Side-chain substitutions in a minibinder against a phage envelope protein

The target is a phage envelope protein.

Target sequence: MSKAIENLLNAQQFAMSIRSQIGGFPYLAEALRKAGITRNIWNLPSCQSIYLTEYGSVVSQGTPLVNTTVDIPLFDREALIKALRIDQAGQSSFPEFLKASWEAGVVSYIVDFKKRVVIYYGVLGESYSEDYPAVEIG

Starting binder sequence: MTAEEFEALLKELKITGPKAERLRRERRRVRNYANDMLFMQVDDPESLAQLEQMQQEFLEALAEYEREAAQ

In silico complex, binder last:
Amino acid sequence: MSKAIENLLNAQQFAMSIRSQIGGFPYLAEALRKAGITRNIWNLPSCQSIYLTEYGSVVSQGTPLVNTTVDIPLFDREALIKALRIDQAGQSSFPEFLKASWEAGVVSYIVDFKKRVVIYYGVLGESYSEDYPAVEIG
Amino acid sequence: MTAEEFEALLKELKITGPKAERLRRERRRVRNYANDMLFMQVDDPESLAQLEQMQQEFLEALAEYEREAAQ
């Protein structure tokens, strides 16, 4: 097991260990940042993600959202914002959010843990970004 | 259960005040924990067991309040 994989697994365990007390994405993101994870990159159709870390890069494979040849939906910023607000209000699961984002034309997103921003991308170079606040763990 | 279904159940059972807020907090905790596991693509047995325990605690609290409302 590489140092990068070992560090990622430890960071994930740490993040999960504090979850029961403090909710919200900013706390999860700060836990990963403190562990040396700099970016997480999601590819929506494949549900493959990449962690960039100070110890190297790691790929993680989930169950694909898209299993056949399909058109990529046109980027719809307002539909994406609606999906984001529904999820932020606790009204969707993560898989439901990914599906809604895909249907809004998002093909990938990046979480930049140093800049505290999430950037969503369409296939033709469209983008939408949202900052999240800095928080303190412990 | 969806957030809409959950709130409809609270209304049907007339659960309000601190009991409703406790149930809302517990539901949110379970949802957030599950979402974090899916975002990080984590499925180790310890995390799954913790999620199951949190789900059970929520369901037990809800069942308790359902019984109180029936009396």
């Amino acid at each position: 097991m590489s140092k990068a994989i070992e560090n990622l697994l430890n960071a994930q365990q740490f993040a999960m260990s504090i979850r029961s007390q403090i909710g919200g994405f900013p706390y999860l993101a700060e836990a990963l940042r403190k562990a040396g994870i700099t970016r997480n990159i999601w590819n929506l159709p494949s549900c493959q993600s990449i962690y960039l870390t100070e110890y190297g890069s790691v790929v993680s494979q989930g169950t694909p959202l898209v299993n056949t040849t399909v058109d990529i939906p046109l980027f719809d910023r307002e539909a994406l914002i609606k999906a984001l607000r529904i999820d932020q209000a606790g009204q969707s699961s993560f898989p439901e959010f990914l599906k809604a984002s895909w249907e809004a034309g998002v093909v990938s997103y990046i979480v930049d843990f140093k800049k505290r921003v999430v950037i969503y991308y369409g296939v033709l170079g469209e983008s939408y970004s949202e900052d999240y606040p800095a928080v303190e763990i412990g | 259960m969806t957030a809409e279904e959950f709130e409809a159940l609270l209304k049907e059972l007339k659960i309000t005040g601190p009991k409703a807020e406790r149930l809302r907090r517990e539901r949110r905790r379970v949802r957030n924990y599950a979402n974090d596991m899916l975002f990080m693509q984590v499925d180790d047995p310890e995390s799954l067991a913790q999620l199951e325990q949190m789900q059970q605690e929520f369901l037990e609290a809800l069942a308790e309040y359902e019984r109180e409302a029936a009396q």

All structures and binding effects described here are computed, not measured.

1. The starting design is the first template, and it receives R31G, D36R and M37L in its second helix. R31 forms a salt bridge with target D87 and hydrogen bonds to the target backbone, while D36 rests against target L28 and M37 against target M16. Predicted affinity decreases sharply, and no reliable binding mode emerges. Losing the arginine's bonds or reversing the charge at position 36 could contribute, but the effects cannot be separated.

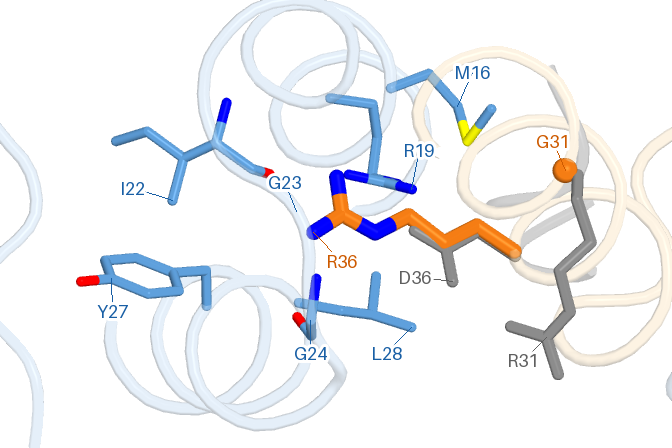
R31G and D36R with target M16, R19 and L28, showing old side chains in gray, new ones in orange and target residues in blue. Each close-up shows one of several predicted models, with close polar atoms joined by dashes; a bond that most other predictions lack is treated as absent in the text.

2. This step combines R27H, D36L and M40Q. R27 grazes target G90 and D36 touches target L28. M40 lies among target Q12, A15, M16 and L28, its backbone hydrogen-bonded to Q12. Predicted affinity is much lower, and the binder's placement becomes uncertain. A polar glutamine may be a poor match for the methionine's largely nonpolar surroundings.

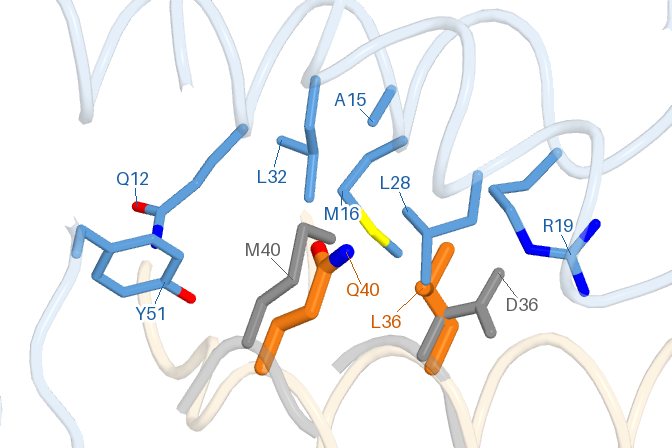
M40Q and D36L with target Q12, M16, R19 and L28.

3. R31Q alone replaces the arginine that pairs with target D87 and bonds to the backbone of target D87 and S92. Predicted affinity increases, and the variant becomes the template. Q31 simply rests on target S92, while binder N35 gains a hydrogen bond to that residue's backbone and binder F39 reaches target W42. The salt bridge is evidently dispensable, and the shorter side chain may let its neighbors settle more closely.

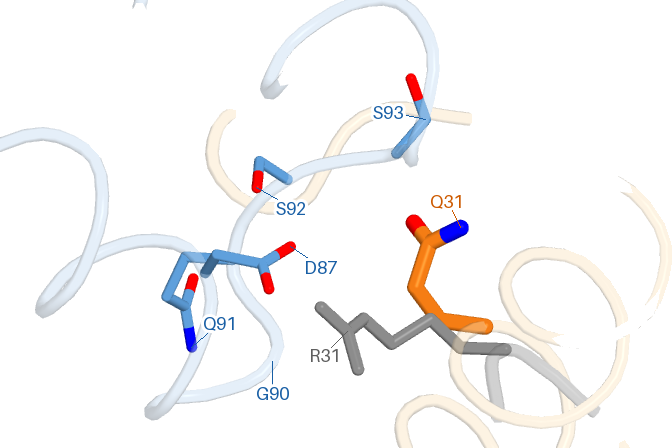
R31Q beside target D87, G90 and S92.

4. R25E reverses the charge of a second-helix residue that has no persistent contact with the target. Predicted affinity decreases, so R25 stays. E25 makes no lasting contact either, but binder F39 loses target L28, N40 and W42, while the following loop gains contacts. An indirect effect on electrostatics or helix placement is possible, though the local contacts offer no explanation.

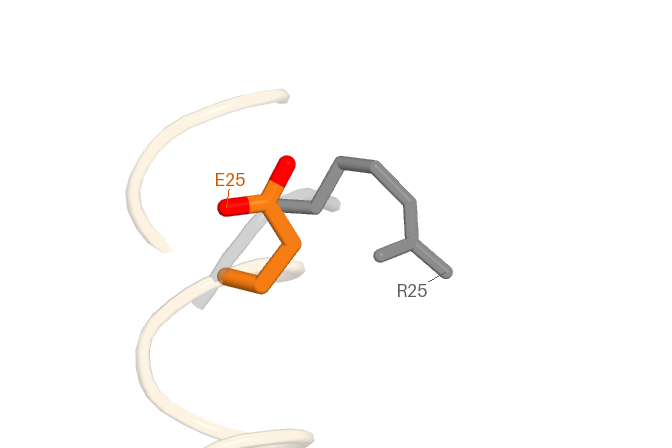
R25E, with no target residue near enough to draw.

5. Y33E, Q41F and Q50T enter together. Y33 covers target M16, R19 and S20, and Q50, in the third helix, also meets S20. The loop residue Q41 touches target W42 and hydrogen-bonds to target S60 and the backbone of C47 and G62. The result is a large decrease in predicted affinity, without a dependable model of the complex. Phenylalanine cannot reproduce glutamine's side-chain hydrogen bonds, and glutamate offers target M16 less nonpolar surface, so either may be costly.

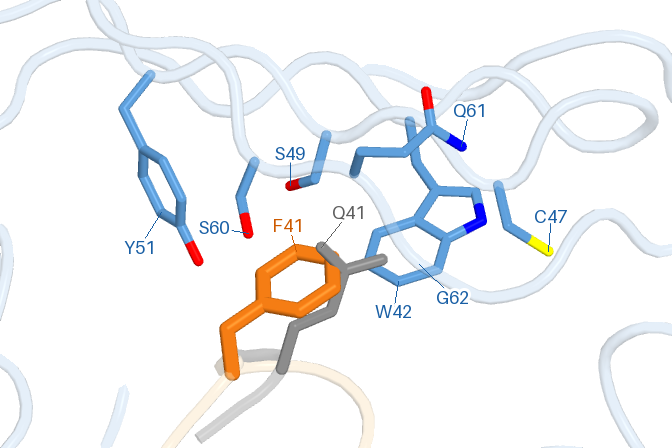
Q41F among target W42, C47, S60 and G62.

6. The substitutions are N35V, D36M and F39Y. N35 bonds to the backbone of target S92 and F94, and D36 in this template forms a salt bridge with target R19. F39 sits among target L28, N40, W42, F94 and Y109. Predicted affinity falls steeply, and the binder cannot be placed with confidence. Removing two polar anchors while adding a hydroxyl to a mostly nonpolar site is a plausible cause.

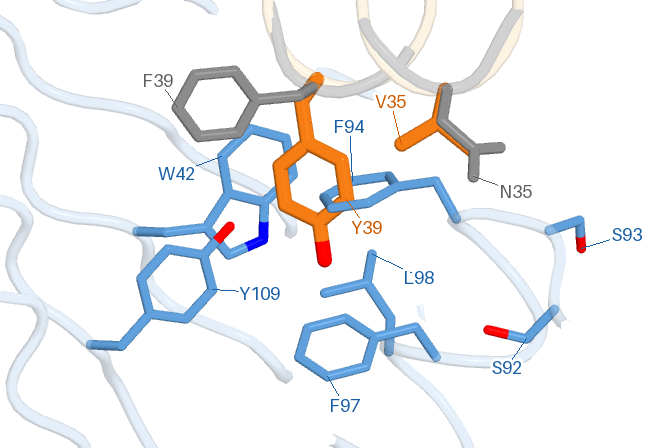
F39Y and N35V with target W42, S92, F94 and Y109.

7. N32L, L38A and F39R alter the second helix. N32 touches target R19, L38 leans on target F94 and P95, and F39 occupies the aromatic site just described. Predicted affinity is higher, and all three pass into the template. L32 now meets target G90, and A38 retains target F94. R39 lies against target F25 and F94 and forms a salt bridge with target D87. Arginine plausibly suits this site because its chain can lie along aromatic rings while its charged tip reaches the acid, although its share of the gain is not isolated.

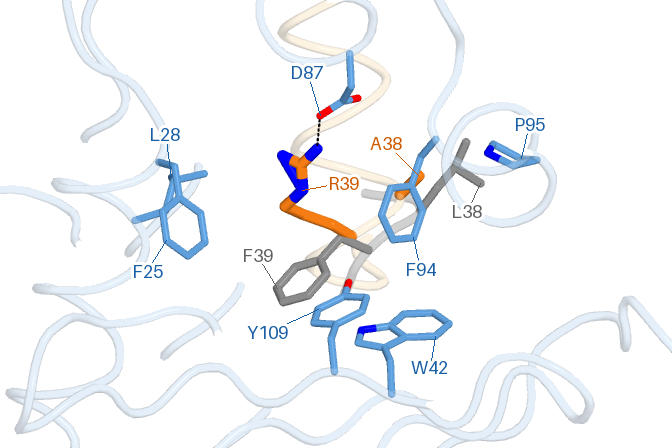
F39R and L38A with target F25, D87, F94 and P95.

8. This step introduces R28A, Y33F and R39Q. R28 touches target A89, Y33 covers target M16 and R19, and R39 pairs with target D87. Predicted affinity is far lower. The binder shifts on the target, and none of the new residues holds a stable contact. Loss of the salt bridge may release the helix, but this step alone cannot establish that.

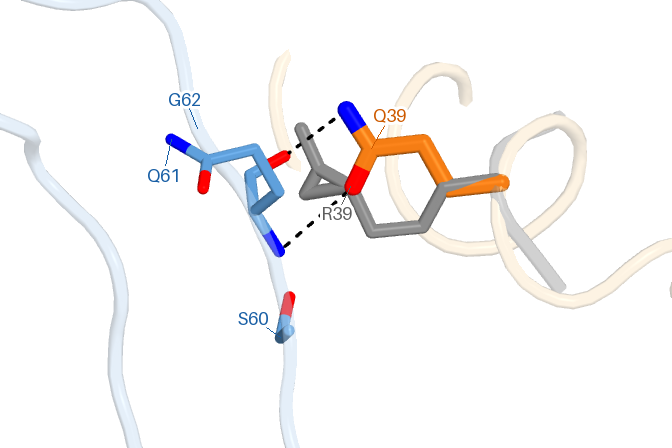
R39Q with target S60, Q61 and G62.

9. L32Q, R39M and S47N replace, respectively, a contact with target G90, the partner of target D87, and a third-helix residue that brushes target M16. Predicted affinity decreases. Q32 hydrogen-bonds to target R19 and N47 to target Q13, while M39 keeps target F25 and F94 but cannot form a salt bridge. The added hydrogen bonds may be too little compensation for the lost charge pair.

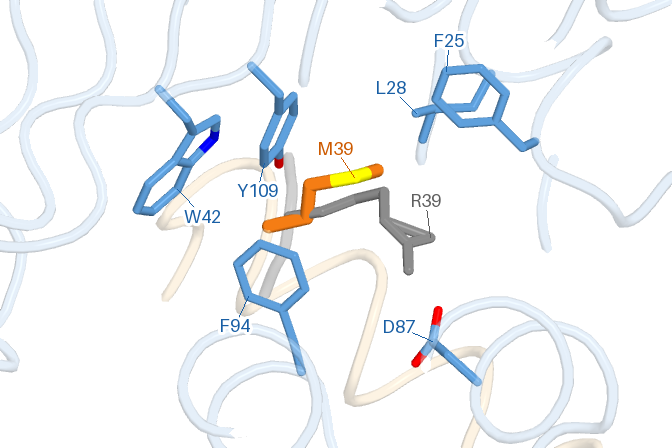
R39M beside target F25, D87 and F94.

10. A3S, N35V and A38G are made together. A3, in the first helix, touches target Q91, N35 bonds to the backbone of target S92 and F94, and A38 rests on that same F94. A large decrease in predicted affinity follows. All three new residues make only glancing contact. Valine lacks the amide needed for those bonds, and glycine tends to destabilize helices, so both are plausible contributors.

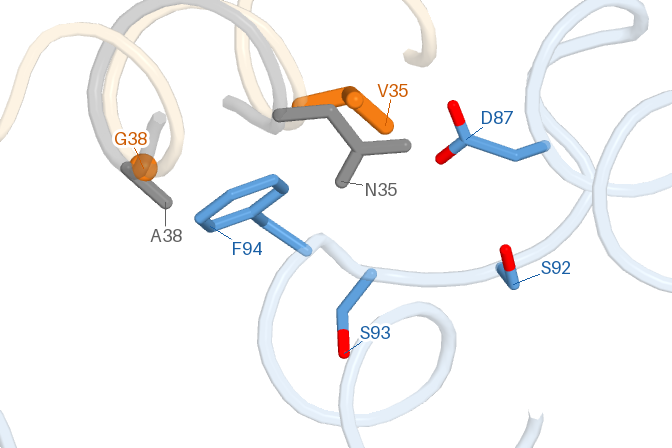
N35V and A38G with target S92, S93 and F94.

11. N35H changes only the asparagine that bonds to the backbone of target S92 and F94. Predicted affinity decreases greatly. H35 still lies against target S93 and F94, but it hydrogen-bonds to target D87 in place of the backbone, and binder A3, R28 and Q31 lose contacts. The position appears to need asparagine's particular size and geometry, which polarity alone does not supply.

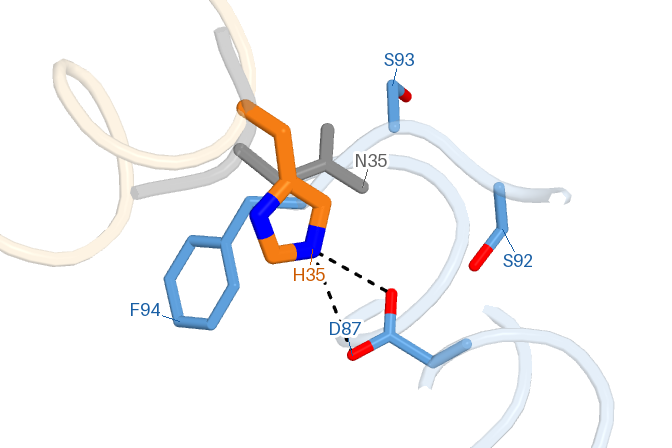
N35H beside target D87, S92, S93 and F94.

12. R29Y, M37E and D44E involve lighter contacts: R29 skims target Q21, M37 skims target M16, and the loop residue D44 touches target Q13. Predicted affinity is much lower, with no well-defined complex. A carboxylate near the nonpolar target M16 may be unfavorable, but the old contacts do not account for so large a change.

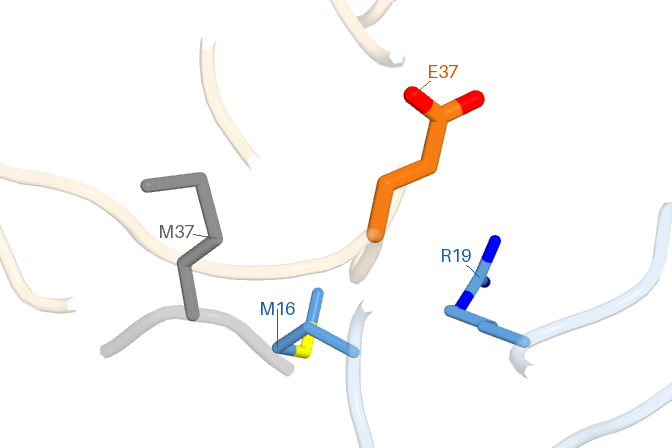
M37E with target M16 and R19.

13. A38V enlarges the alanine resting on target F94. The variant has lower predicted affinity. V38 keeps that contact, but binder Q41 loses target W42 and binder D44 loses target Q13. Earlier templates accommodate the larger leucine here, so valine's branching next to the helix backbone is a likelier reason than size alone.

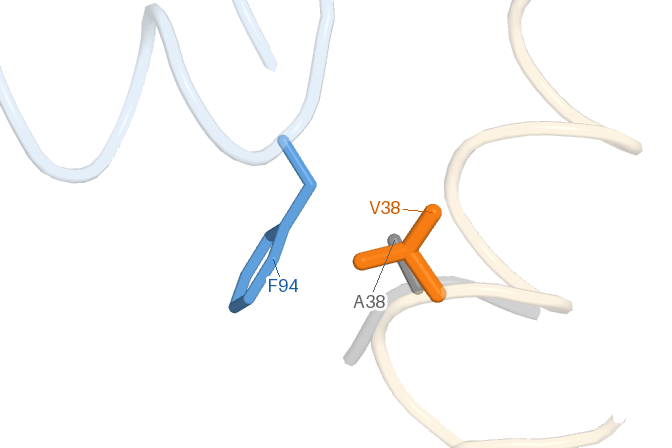
A38V beside target F94.

14. This step combines N35M, D36E and M40S. N35 bonds to the target backbone, D36 pairs with target R19, and M40 contacts target Q12, L28 and L32. Predicted affinity drops sharply, and no convincing arrangement is found. Although glutamate preserves the charge, the variant gives up both an amide and a sizable nonpolar side chain, which probably weakens separate parts of the interface.

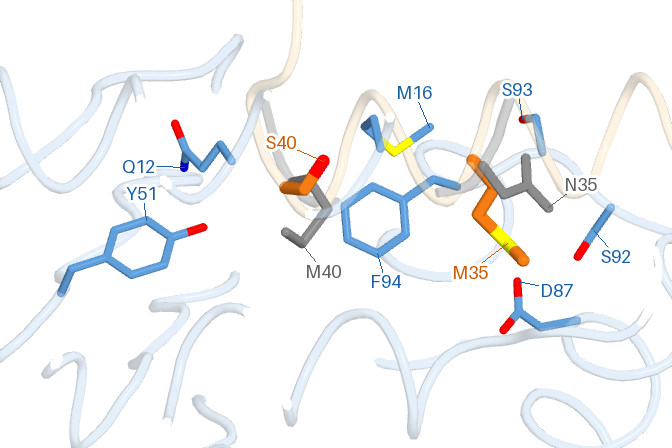
N35M and M40S with target Q12, M16, S92 and F94.

15. R29Q, L32V and M37F are applied to the template, still that of step 7. L32 rests on target G90, while R29 and M37 only brush target Q21 and M16, respectively. Predicted affinity is far lower. F37 settles against target M16, but Q29 has no stable partner, V32 only grazes the target, and binder A3 loses target Q91. Valine's shorter reach and weaker helix preference may matter, though these modest contact changes explain little.

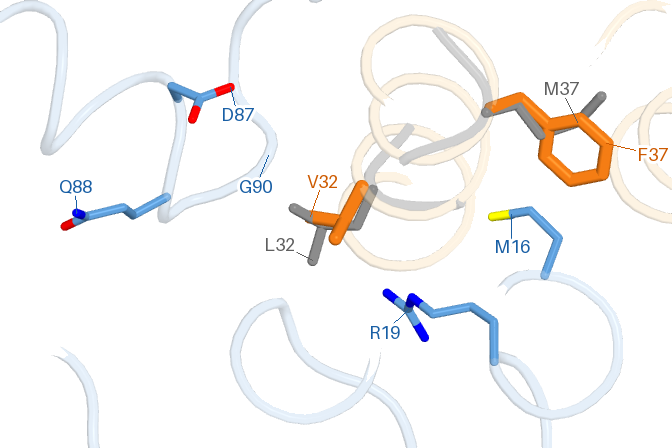
L32V and M37F with target M16, R19, Q88 and G90.

16. R27Y, R28A and Y33F are introduced together. R27 hydrogen-bonds to the backbone of target G90, R28 touches target A89, and Y33 covers target M16 and R19. Predicted affinity increases, and the substitutions are kept. Y27 and A28 only skim the target around G90 and Q91, F33 retains the tyrosine's partners, and binder M37 regains target M16. Other contacts are lost, so the reason for the gain is unclear. Since R28A and Y33F also occur in step 8, R39Q becomes the likelier cause of that decrease.

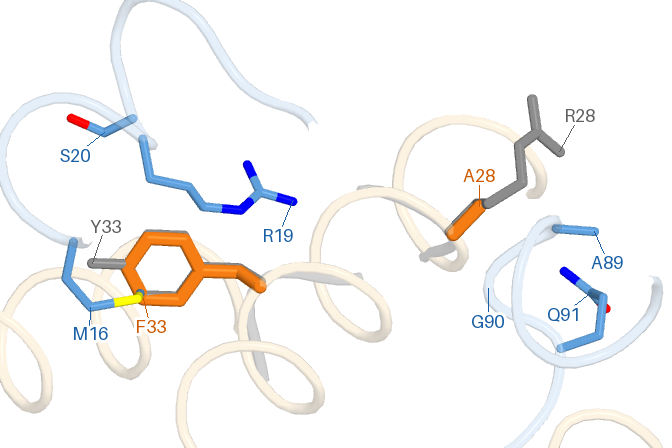
Y33F and R28A with target M16, R19, A89 and G90.

The best design is that of step 16, with far higher predicted affinity than the start. It carries R27Y, R28A, R31Q, N32L, Y33F, L38A and F39R.

Final binder sequence: MTAEEFEALLKELKITGPKAERLRREYARVQLFANDMARMQVDDPESLAQLEQMQQEFLEALAEYEREAAQ

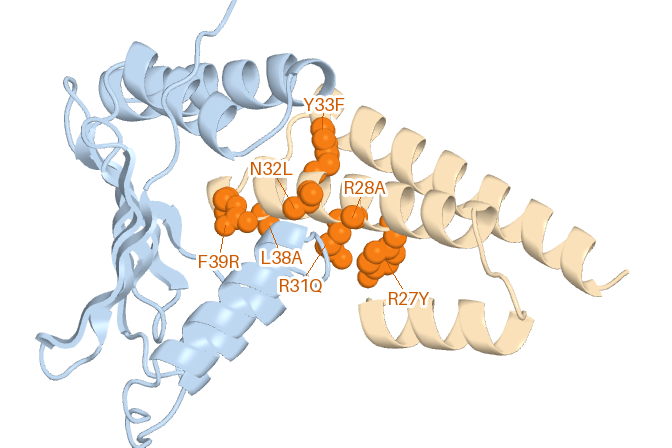
The whole final complex, with the target in pale blue, the binder in pale orange and side chains that differ from the start as orange spheres.

The predictions favor a binder whose second helix spans two target patches, one around M16, R19 and L28 and the other from D87 to F94. Single substitutions give the clearest preferences: asparagine at binder position 35 to bond to the backbone of target S92 and F94, glutamine over arginine at 31, alanine over valine at 38, and arginine over glutamate at 25.

Combined substitutions suggest the rest, with less certainty. The favored binder pairs D36 with target R19 and R39 with target D87. It covers target M16 with an aromatic ring at 33 and methionines at 37 and 40, sets leucine at 32 against target G90, and keeps glutamine at 41 to bond to target S60. The predictions disfavor replacing binder N35, neutralizing D36 or R39, putting polar side chains at 37 or 40, and introducing valine or glycine along the contact helix.